The target is a Rap1a immunity protein domain-containing protein from Hyphomicrobiales, and the sequence shown may be a single domain of it.

Target sequence: MPHLPRLSSGRSQALGLALSLLAGTQANAQSAGDVLDKMTPEQSTSYINGVVEGLAYARWLQDKPDRTGMACIYDWNYGDDAKANSRRLIAWLERHPDKPVGALVHTLIKKDCGA

Starting nanobody sequence: EVQLLESGGGLVQPGGSLRLSCAASGRTSTVKHMAWFRQAPGKERELVSEIILLGVIDYADSVKGRFTISRDNSKNTLYLQMNSLKPEDTAVYYCNAKKLSGGGLYSYWGQGTLVTVSS

The predicted pose of the binder on its target:
Amino acid sequence: MPHLPRLSSGRSQALGLALSLLAGTQANAQSAGDVLDKMTPEQSTSYINGVVEGLAYARWLQDKPDRTGMACIYDWNYGDDAKANSRRLIAWLERHPDKPVGALVHTLIKKDCGA
Amino acid sequence: EVQLLESGGGLVQPGGSLRLSCAASGRTSTVKHMAWFRQAPGKERELVSEIILLGVIDYADSVKGRFTISRDNSKNTLYLQMNSLKPEDTAVYYCNAKKLSGGGLYSYWGQGTLVTVSS
Repeated sequence: MPHLPRLSSGRSQALGLALSLLAGTQANAQSAGDVLDKMTPEQSTSYINGVVEGLAYARWLQDKPDRTGMACIYDWNYGDDAKANSRRLIAWLERHPDKPVGALVHTLIKKDCGA
Repeated sequence: EVQLLESGGGLVQPGGSLRLSCAASGRTSTVKHMAWFRQAPGKERELVSEIILLGVIDYADSVKGRFTISRDNSKNTLYLQMNSLKPEDTAVYYCNAKKLSGGGLYSYWGQGTLVTVSS
């Protein structure tokens, strides 16, 4: 008696489940709206600081062994002008709730610290 | 929706101190911006102090060194410690919160608490 239809059924079901799982989750950059509206103040602070430090490290990877760009980005976020820079960033995020935080932070850092 | 309730106002002599409280309730877990404003008789409402995201705190020049803003997230309460009070500090003090929701920036206000600085 032929019984290959059972094997075909099983394979089709396994493929369907795998595709459904992959299609059901997509990693997306957090928008300014996500950070401002859906996170606590502590979460938002950690996320934004992580983005800035990631940009600083990426700048180091681009410029090494020159540390000037990376140091500028660290000082931008933690140095004497950090308060003013944070205020500008928060206003910028509030005006662009649909844009990724990484792009918005990069725009201000590029203006102040170059590319 | 955020509701704000101020307390702690009263009559105090020049040089005295008061501590204002603002109890926040409702959907407060994502509120990033809180502030104190005041409105003296015949004047426009003005910013006194604010706390915003990233730990940024600002004060109006007229109150720097005398007033201290703080926020206790575990109690959802904003405070204003007012020291070395002067007659020109007499005003109704308002708590303010700003929240981004659904792509819009919304502002919520308390009803105010009166501070009178007089002999």

The site is mostly helical, spanning parts of target segments G33–N49 and K83–P97, and mixes hydrophobic and charged residues. Numbering runs sequentially along each chain, without an antibody scheme. All structures and binding outcomes are computational predictions, not assay results. Each candidate carries replacements in the reference, the best nanobody so far.

## Candidate 1

With L100F, predicted binding improves greatly over the starting design. In CDR3, leucine packs only against target L36, whereas phenylalanine also reaches E94 and P97. The broader ring probably covers more surface, outweighing a lost hydrogen bond from binder T30 to the target D37 backbone. This becomes the reference.

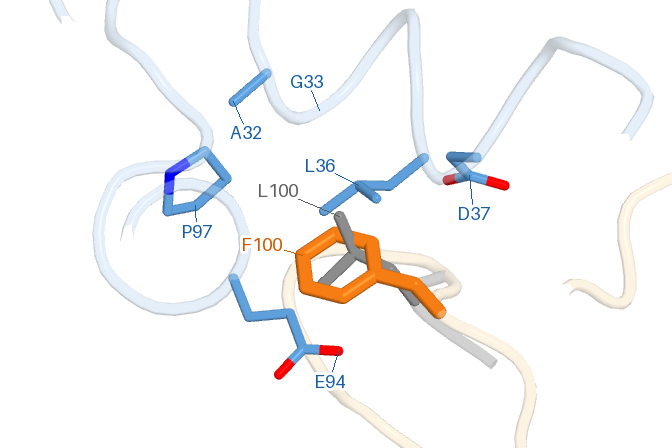
L100F near target L36, E94 and P97, with the old side chain gray, the new one orange and target residues blue. Dashes in these pictures mark polar contacts in a single prediction; the text goes by what most predictions agree on, which may be fewer bonds.

## Candidate 2

Owing to F100W, the modelled complex weakens. Tryptophan keeps target L36 and adds D37 but loses E94 and P97, suggesting that the larger ring cannot sit where phenylalanine does. F100 stays.

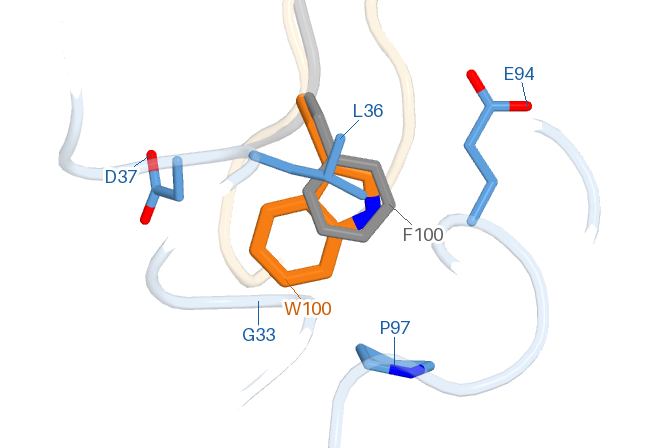
F100W near target L36, D37, E94 and P97.

## Candidate 3

Given L54P, the expected binding is diminished. In CDR2, leucine packs against target T45, I48, S86 and I90, bridging both segments. Proline meets P41 and E42 instead, probably lacking the reach to fill that space. L54 stays.

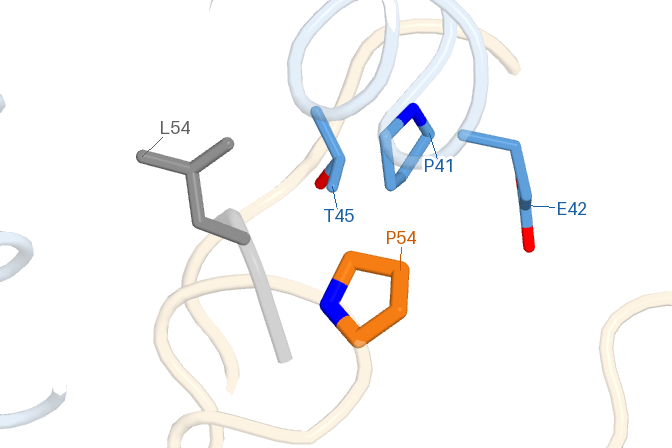
L54P near target P41, E42 and T45, with the old binder overlaid on the new pose.

## Candidate 4

K32I is predicted to reduce affinity. This CDR1 lysine hydrogen-bonds to the backbone of target V35, L36 and M39 and packs against L36 and P41. Isoleucine has no side-chain donor and only grazes L36 and E94. K32 is retained.

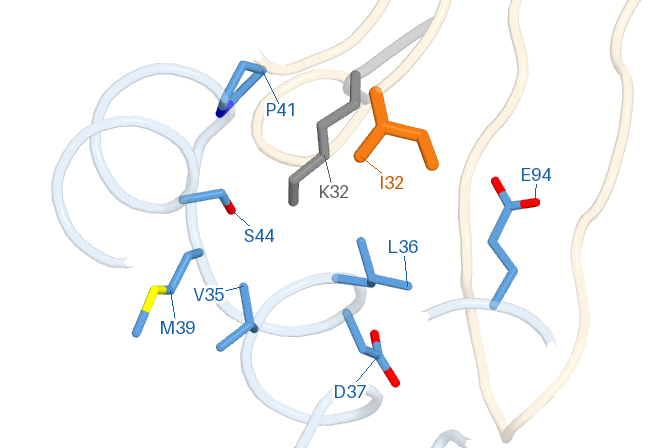
K32I near target V35, L36, M39 and P41.

## Candidate 5

With S29G, predicted binding holds steady. Serine and glycine at this CDR1 position both merely brush target M39, T40 and P41, so the hydroxyl appears to contribute little. The reference is unchanged.

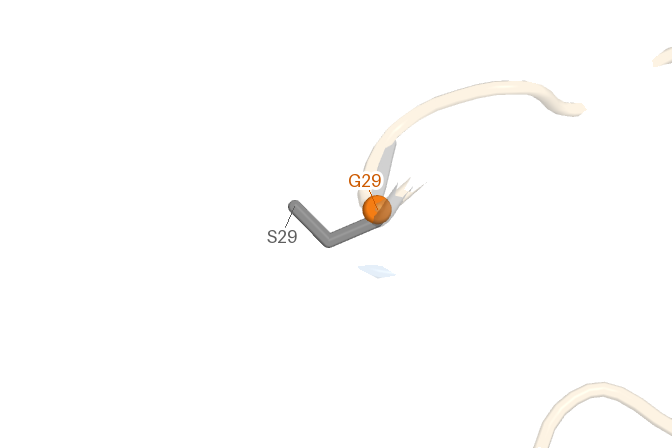
S29G, with no target residue close enough to be drawn.

## Candidate 6

Owing to S29R, the modelled complex strengthens. Arginine hydrogen-bonds to the target K38 backbone and packs against T40, apparently spanning a gap that serine and glycine leave open. This becomes the reference.

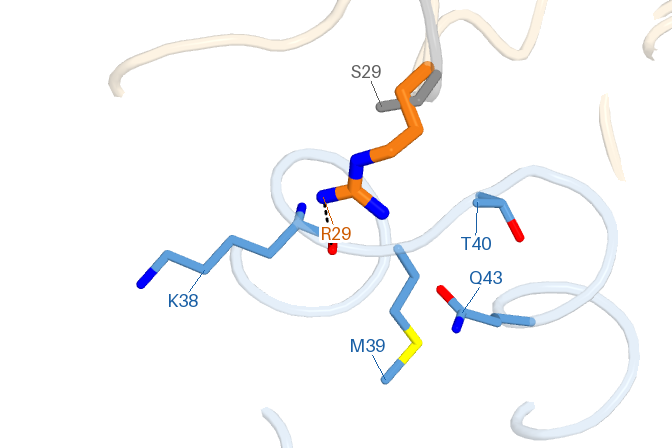
S29R near target K38, M39, T40 and Q43.

## Candidate 7

Given L54I, the expected binding is greatly diminished. Like proline, isoleucine trades target T45, I48, S86 and I90 for P41 and E42. Neighbouring binder L53 also loses its packing on P41, S44 and I90. The two side chains are equal in size, so branching next to the backbone probably spoils the fit. L54 stays.

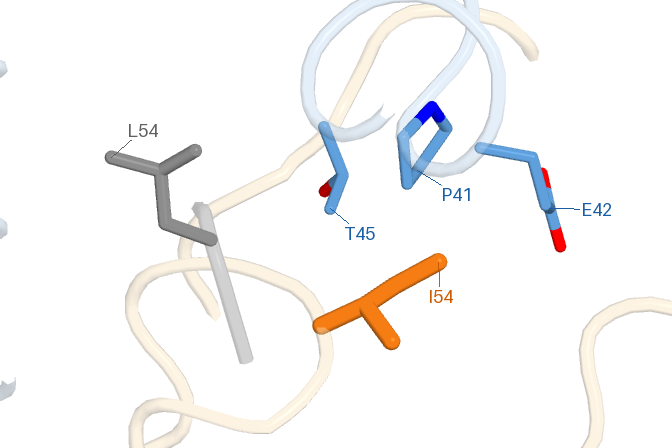
L54I near target P41, E42 and T45, with the old binder overlaid on the new pose.

## Candidate 8

L105Y is predicted to reduce affinity. Tyrosine packs against and hydrogen-bonds to target E94, which the CDR3 leucine only skims. However, binder L53 loses target P41, and binder G102 loses its backbone hydrogen bond to D37. These losses may outweigh the gain, and L105 is retained.

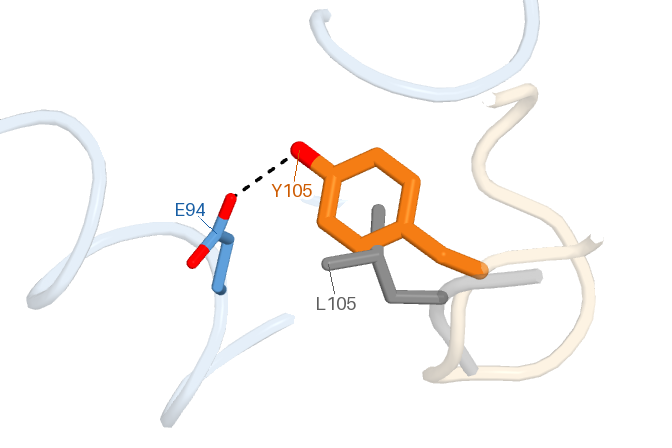
L105Y beside target E94.

## Candidate 9

With L53F+G104K, predicted binding improves. In CDR2, F53 keeps leucine's contacts with target P41, S44 and I90 and adds L36 and I48, although binder I52 loses R87 and I90. CDR3 position 104 has no stable contact before or after. Fuller hydrophobic packing is the likelier cause, but neither replacement is tested alone. Both enter the reference.

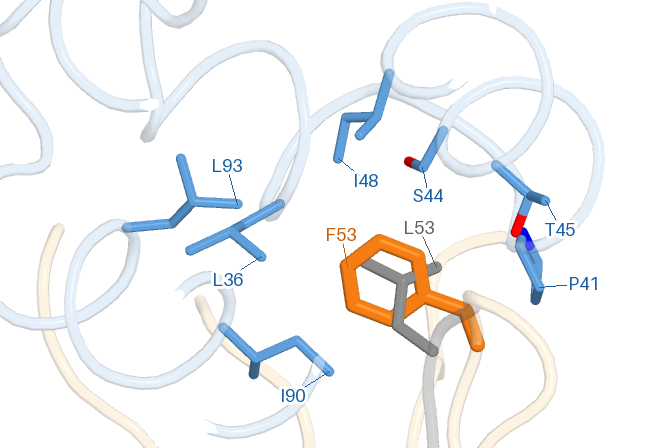
L53F near target L36, P41, S44, I48 and I90.

## Candidate 10

Owing to L54A+L105K, the modelled complex weakens sharply. Alanine retains packing and a backbone hydrogen bond with target T45 but loses I48, S86 and I90. K105 gains a salt bridge to E94, while binder F53 loses P41, and V56 and D58 lose packing on K83. Removing leucine plausibly dominates, given the other position 54 variants, though the effects are not separated. Neither replacement is kept.

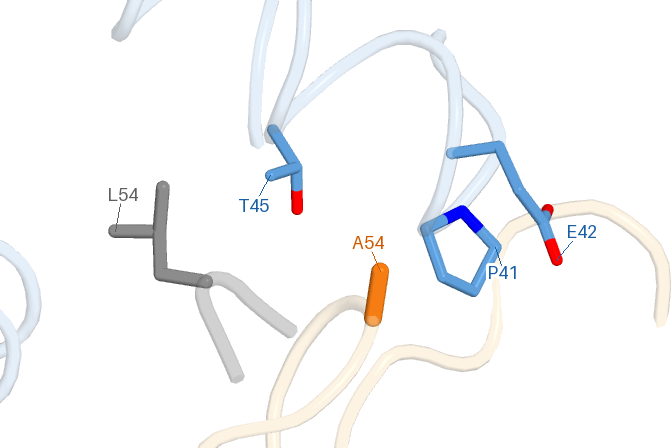
L54A near target P41, E42 and T45, with the old binder overlaid on the new pose.

## Candidate 11

Given E50D+F100H, the expected binding is greatly diminished. In CDR2, D50 preserves the salt bridge to target R87. H100 keeps L36 and E94, hydrogen-bonds to the latter and adds D37, but loses P97. Binder I57 also loses its backbone hydrogen bond to K83. A more polar ring may suit this patch poorly, but the shorter acid could also contribute. Both are discarded.

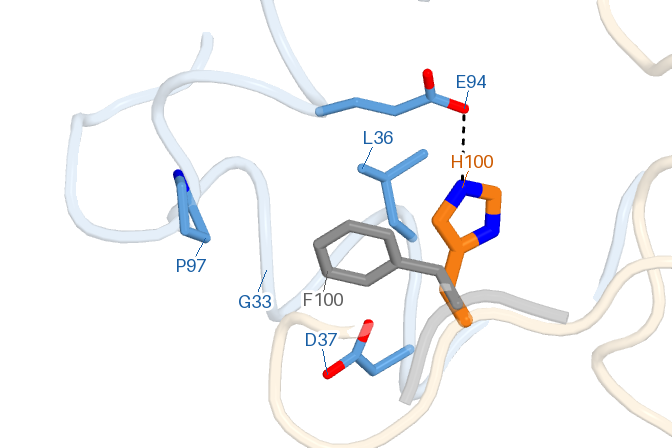
F100H near target L36, D37, E94 and P97.

## Candidate 12

T30S is predicted to be affinity-neutral. This CDR1 threonine packs against target D37, K38 and M39. Serine keeps only D37 but hydrogen-bonds to its backbone, which may offset the lost packing. The reference keeps T30.

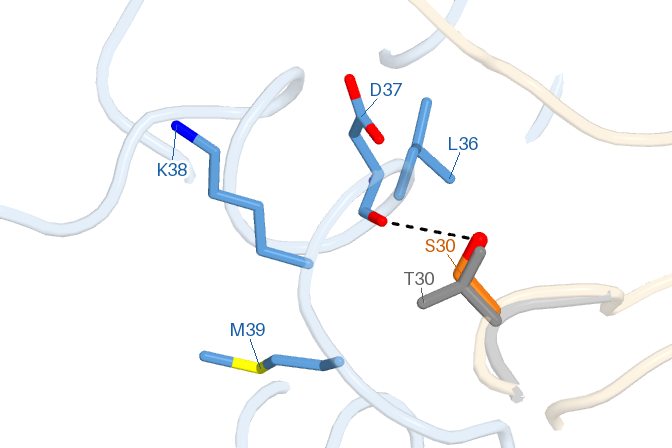
T30S near target D37, K38 and M39.

## Candidate 13

With K32T+D58I, predicted binding deteriorates markedly. Threonine loses lysine's hydrogen bonds to the target backbone and only grazes L36 and P41. In CDR2, I58 packs against R87 but gives up the salt bridges to K83 and R87, and binder E50 loses its own to R87. New hydrogen bonds from binder H33 to E94 and G55 to K83 apparently fail to compensate. Either replacement could account for the decline, and neither is kept.

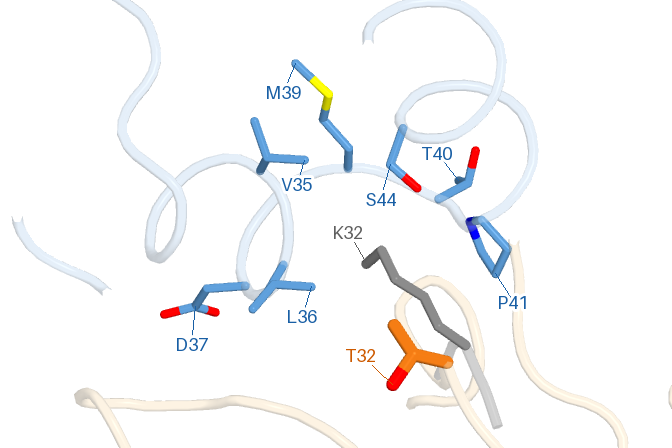
K32T near target V35, L36, M39 and P41.

## Candidate 14

Owing to V56A, the modelled complex weakens greatly. This CDR2 valine packs against target K83 and R87, which alanine hardly reaches. Binder I57 also loses its backbone hydrogen bond to K83, and D58 its packing there. Valine probably helps hold these flexible, charged side chains against the loop, and it stays.

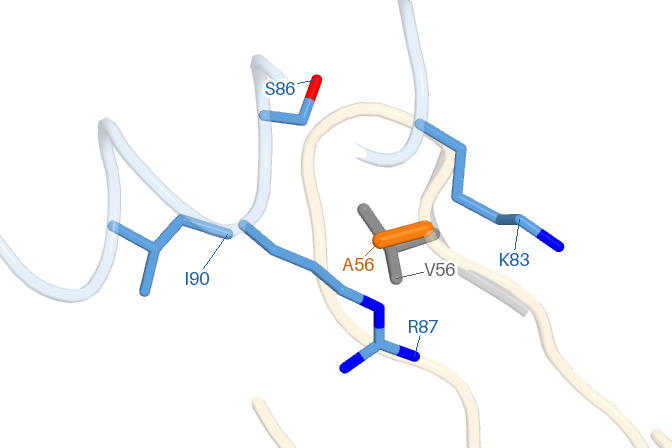
V56A near target K83, S86, R87 and I90.

## Candidate 15

Given K32N, the expected binding is diminished. Asparagine packs only against target P41, losing L36, S44 and the hydrogen bonds to the V35, L36 and M39 backbone. Polarity alone seems insufficient without lysine's length and charge. K32 is retained.

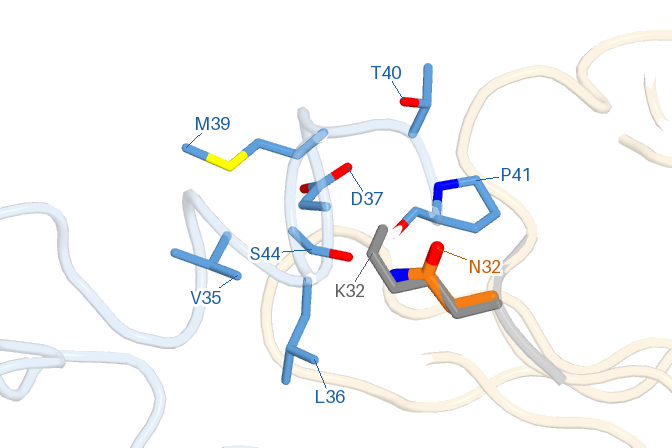
K32N near target V35, L36, M39, P41 and S44.

## Candidate 16

T28A+F53L is predicted to reduce affinity. CDR1 position 28 has no stable contact in either form. L53 keeps target S44 and I90 but loses L36, P41 and I48. Binder I52 regains R87 and I90, while R29 loses its hydrogen bond to K38. Because K104 is still present, the result supports phenylalanine as the useful change in candidate 9, although T28A prevents a clean attribution. The reference stands.

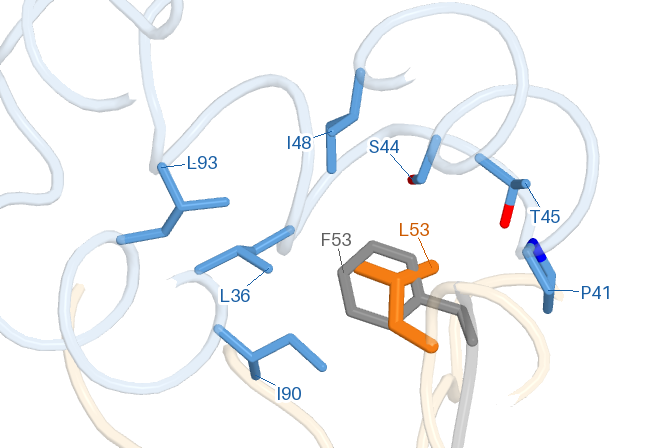
F53L near target L36, P41, S44, I48 and I90.

## Candidate 17

With G102S, predicted binding holds steady. Both residues at this CDR3 position hydrogen-bond to target D37 through their own backbone, which probably explains why a small side chain makes little difference. G102 stays.

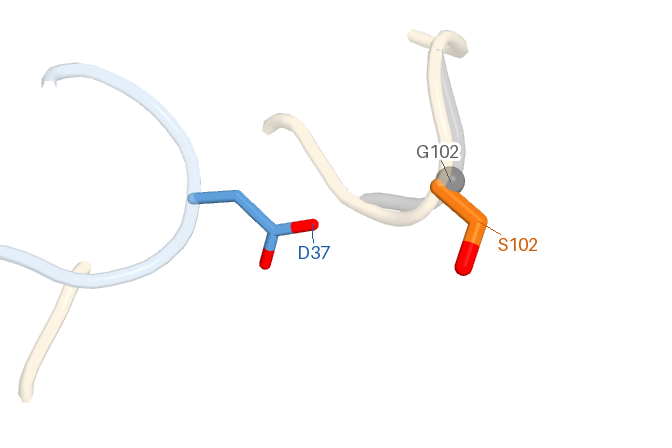
G102S beside target D37.

## Final design and target preferences

The best design overall is candidate 9, carrying S29R+L53F+L100F+G104K. Its predicted binding is far better than that of the start, and its interface is modelled with confidence.

Final nanobody sequence: EVQLLESGGGLVQPGGSLRLSCAASGRTRTVKHMAWFRQAPGKERELVSEIIFLGVIDYADSVKGRFTISRDNSKNTLYLQMNSLKPEDTAVYYCNAKKFSGGKLYSYWGQGTLVTVSS

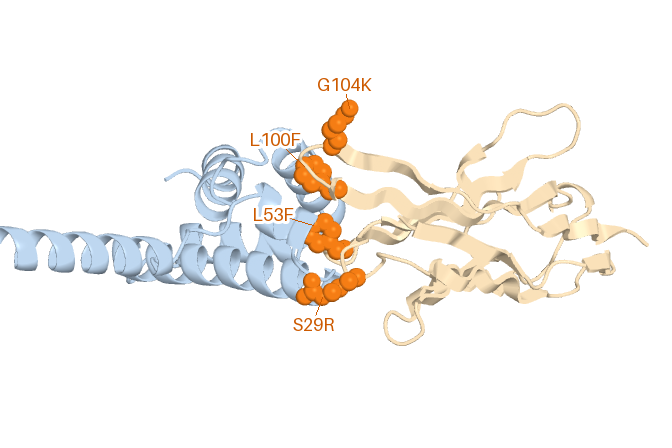
The final complex, with the target pale blue, the binder pale orange and side chains that differ from the start as orange spheres.

The predictions favor a hydrophobic centre with closely matched shapes. Binder position 54 prefers leucine against target T45, I48, S86 and I90. Phenylalanine suits position 100 against L36, E94 and P97, and probably position 53 against L36, P41, S44, I48 and I90.

Around this centre, they favor long, basic side chains that donate hydrogen bonds to the target backbone: binder K32 to V35, L36 and M39, and R29 to K38. Target K83 and R87 are served by packing from binder V56 and salt bridges from E50 and D58, although neither acid is tested alone. Framework N73 hydrogen-bonds to target E42 but is never varied. Positions 30 and 102 tolerate serine.

The predictions argue against proline, isoleucine and probably alanine at position 54, shorter uncharged residues at 32, alanine at 56, and tryptophan or possibly histidine at 100. They also give no reason to pursue polar contacts with target E94, since every candidate that gains one loses contacts elsewhere and is predicted to bind less well.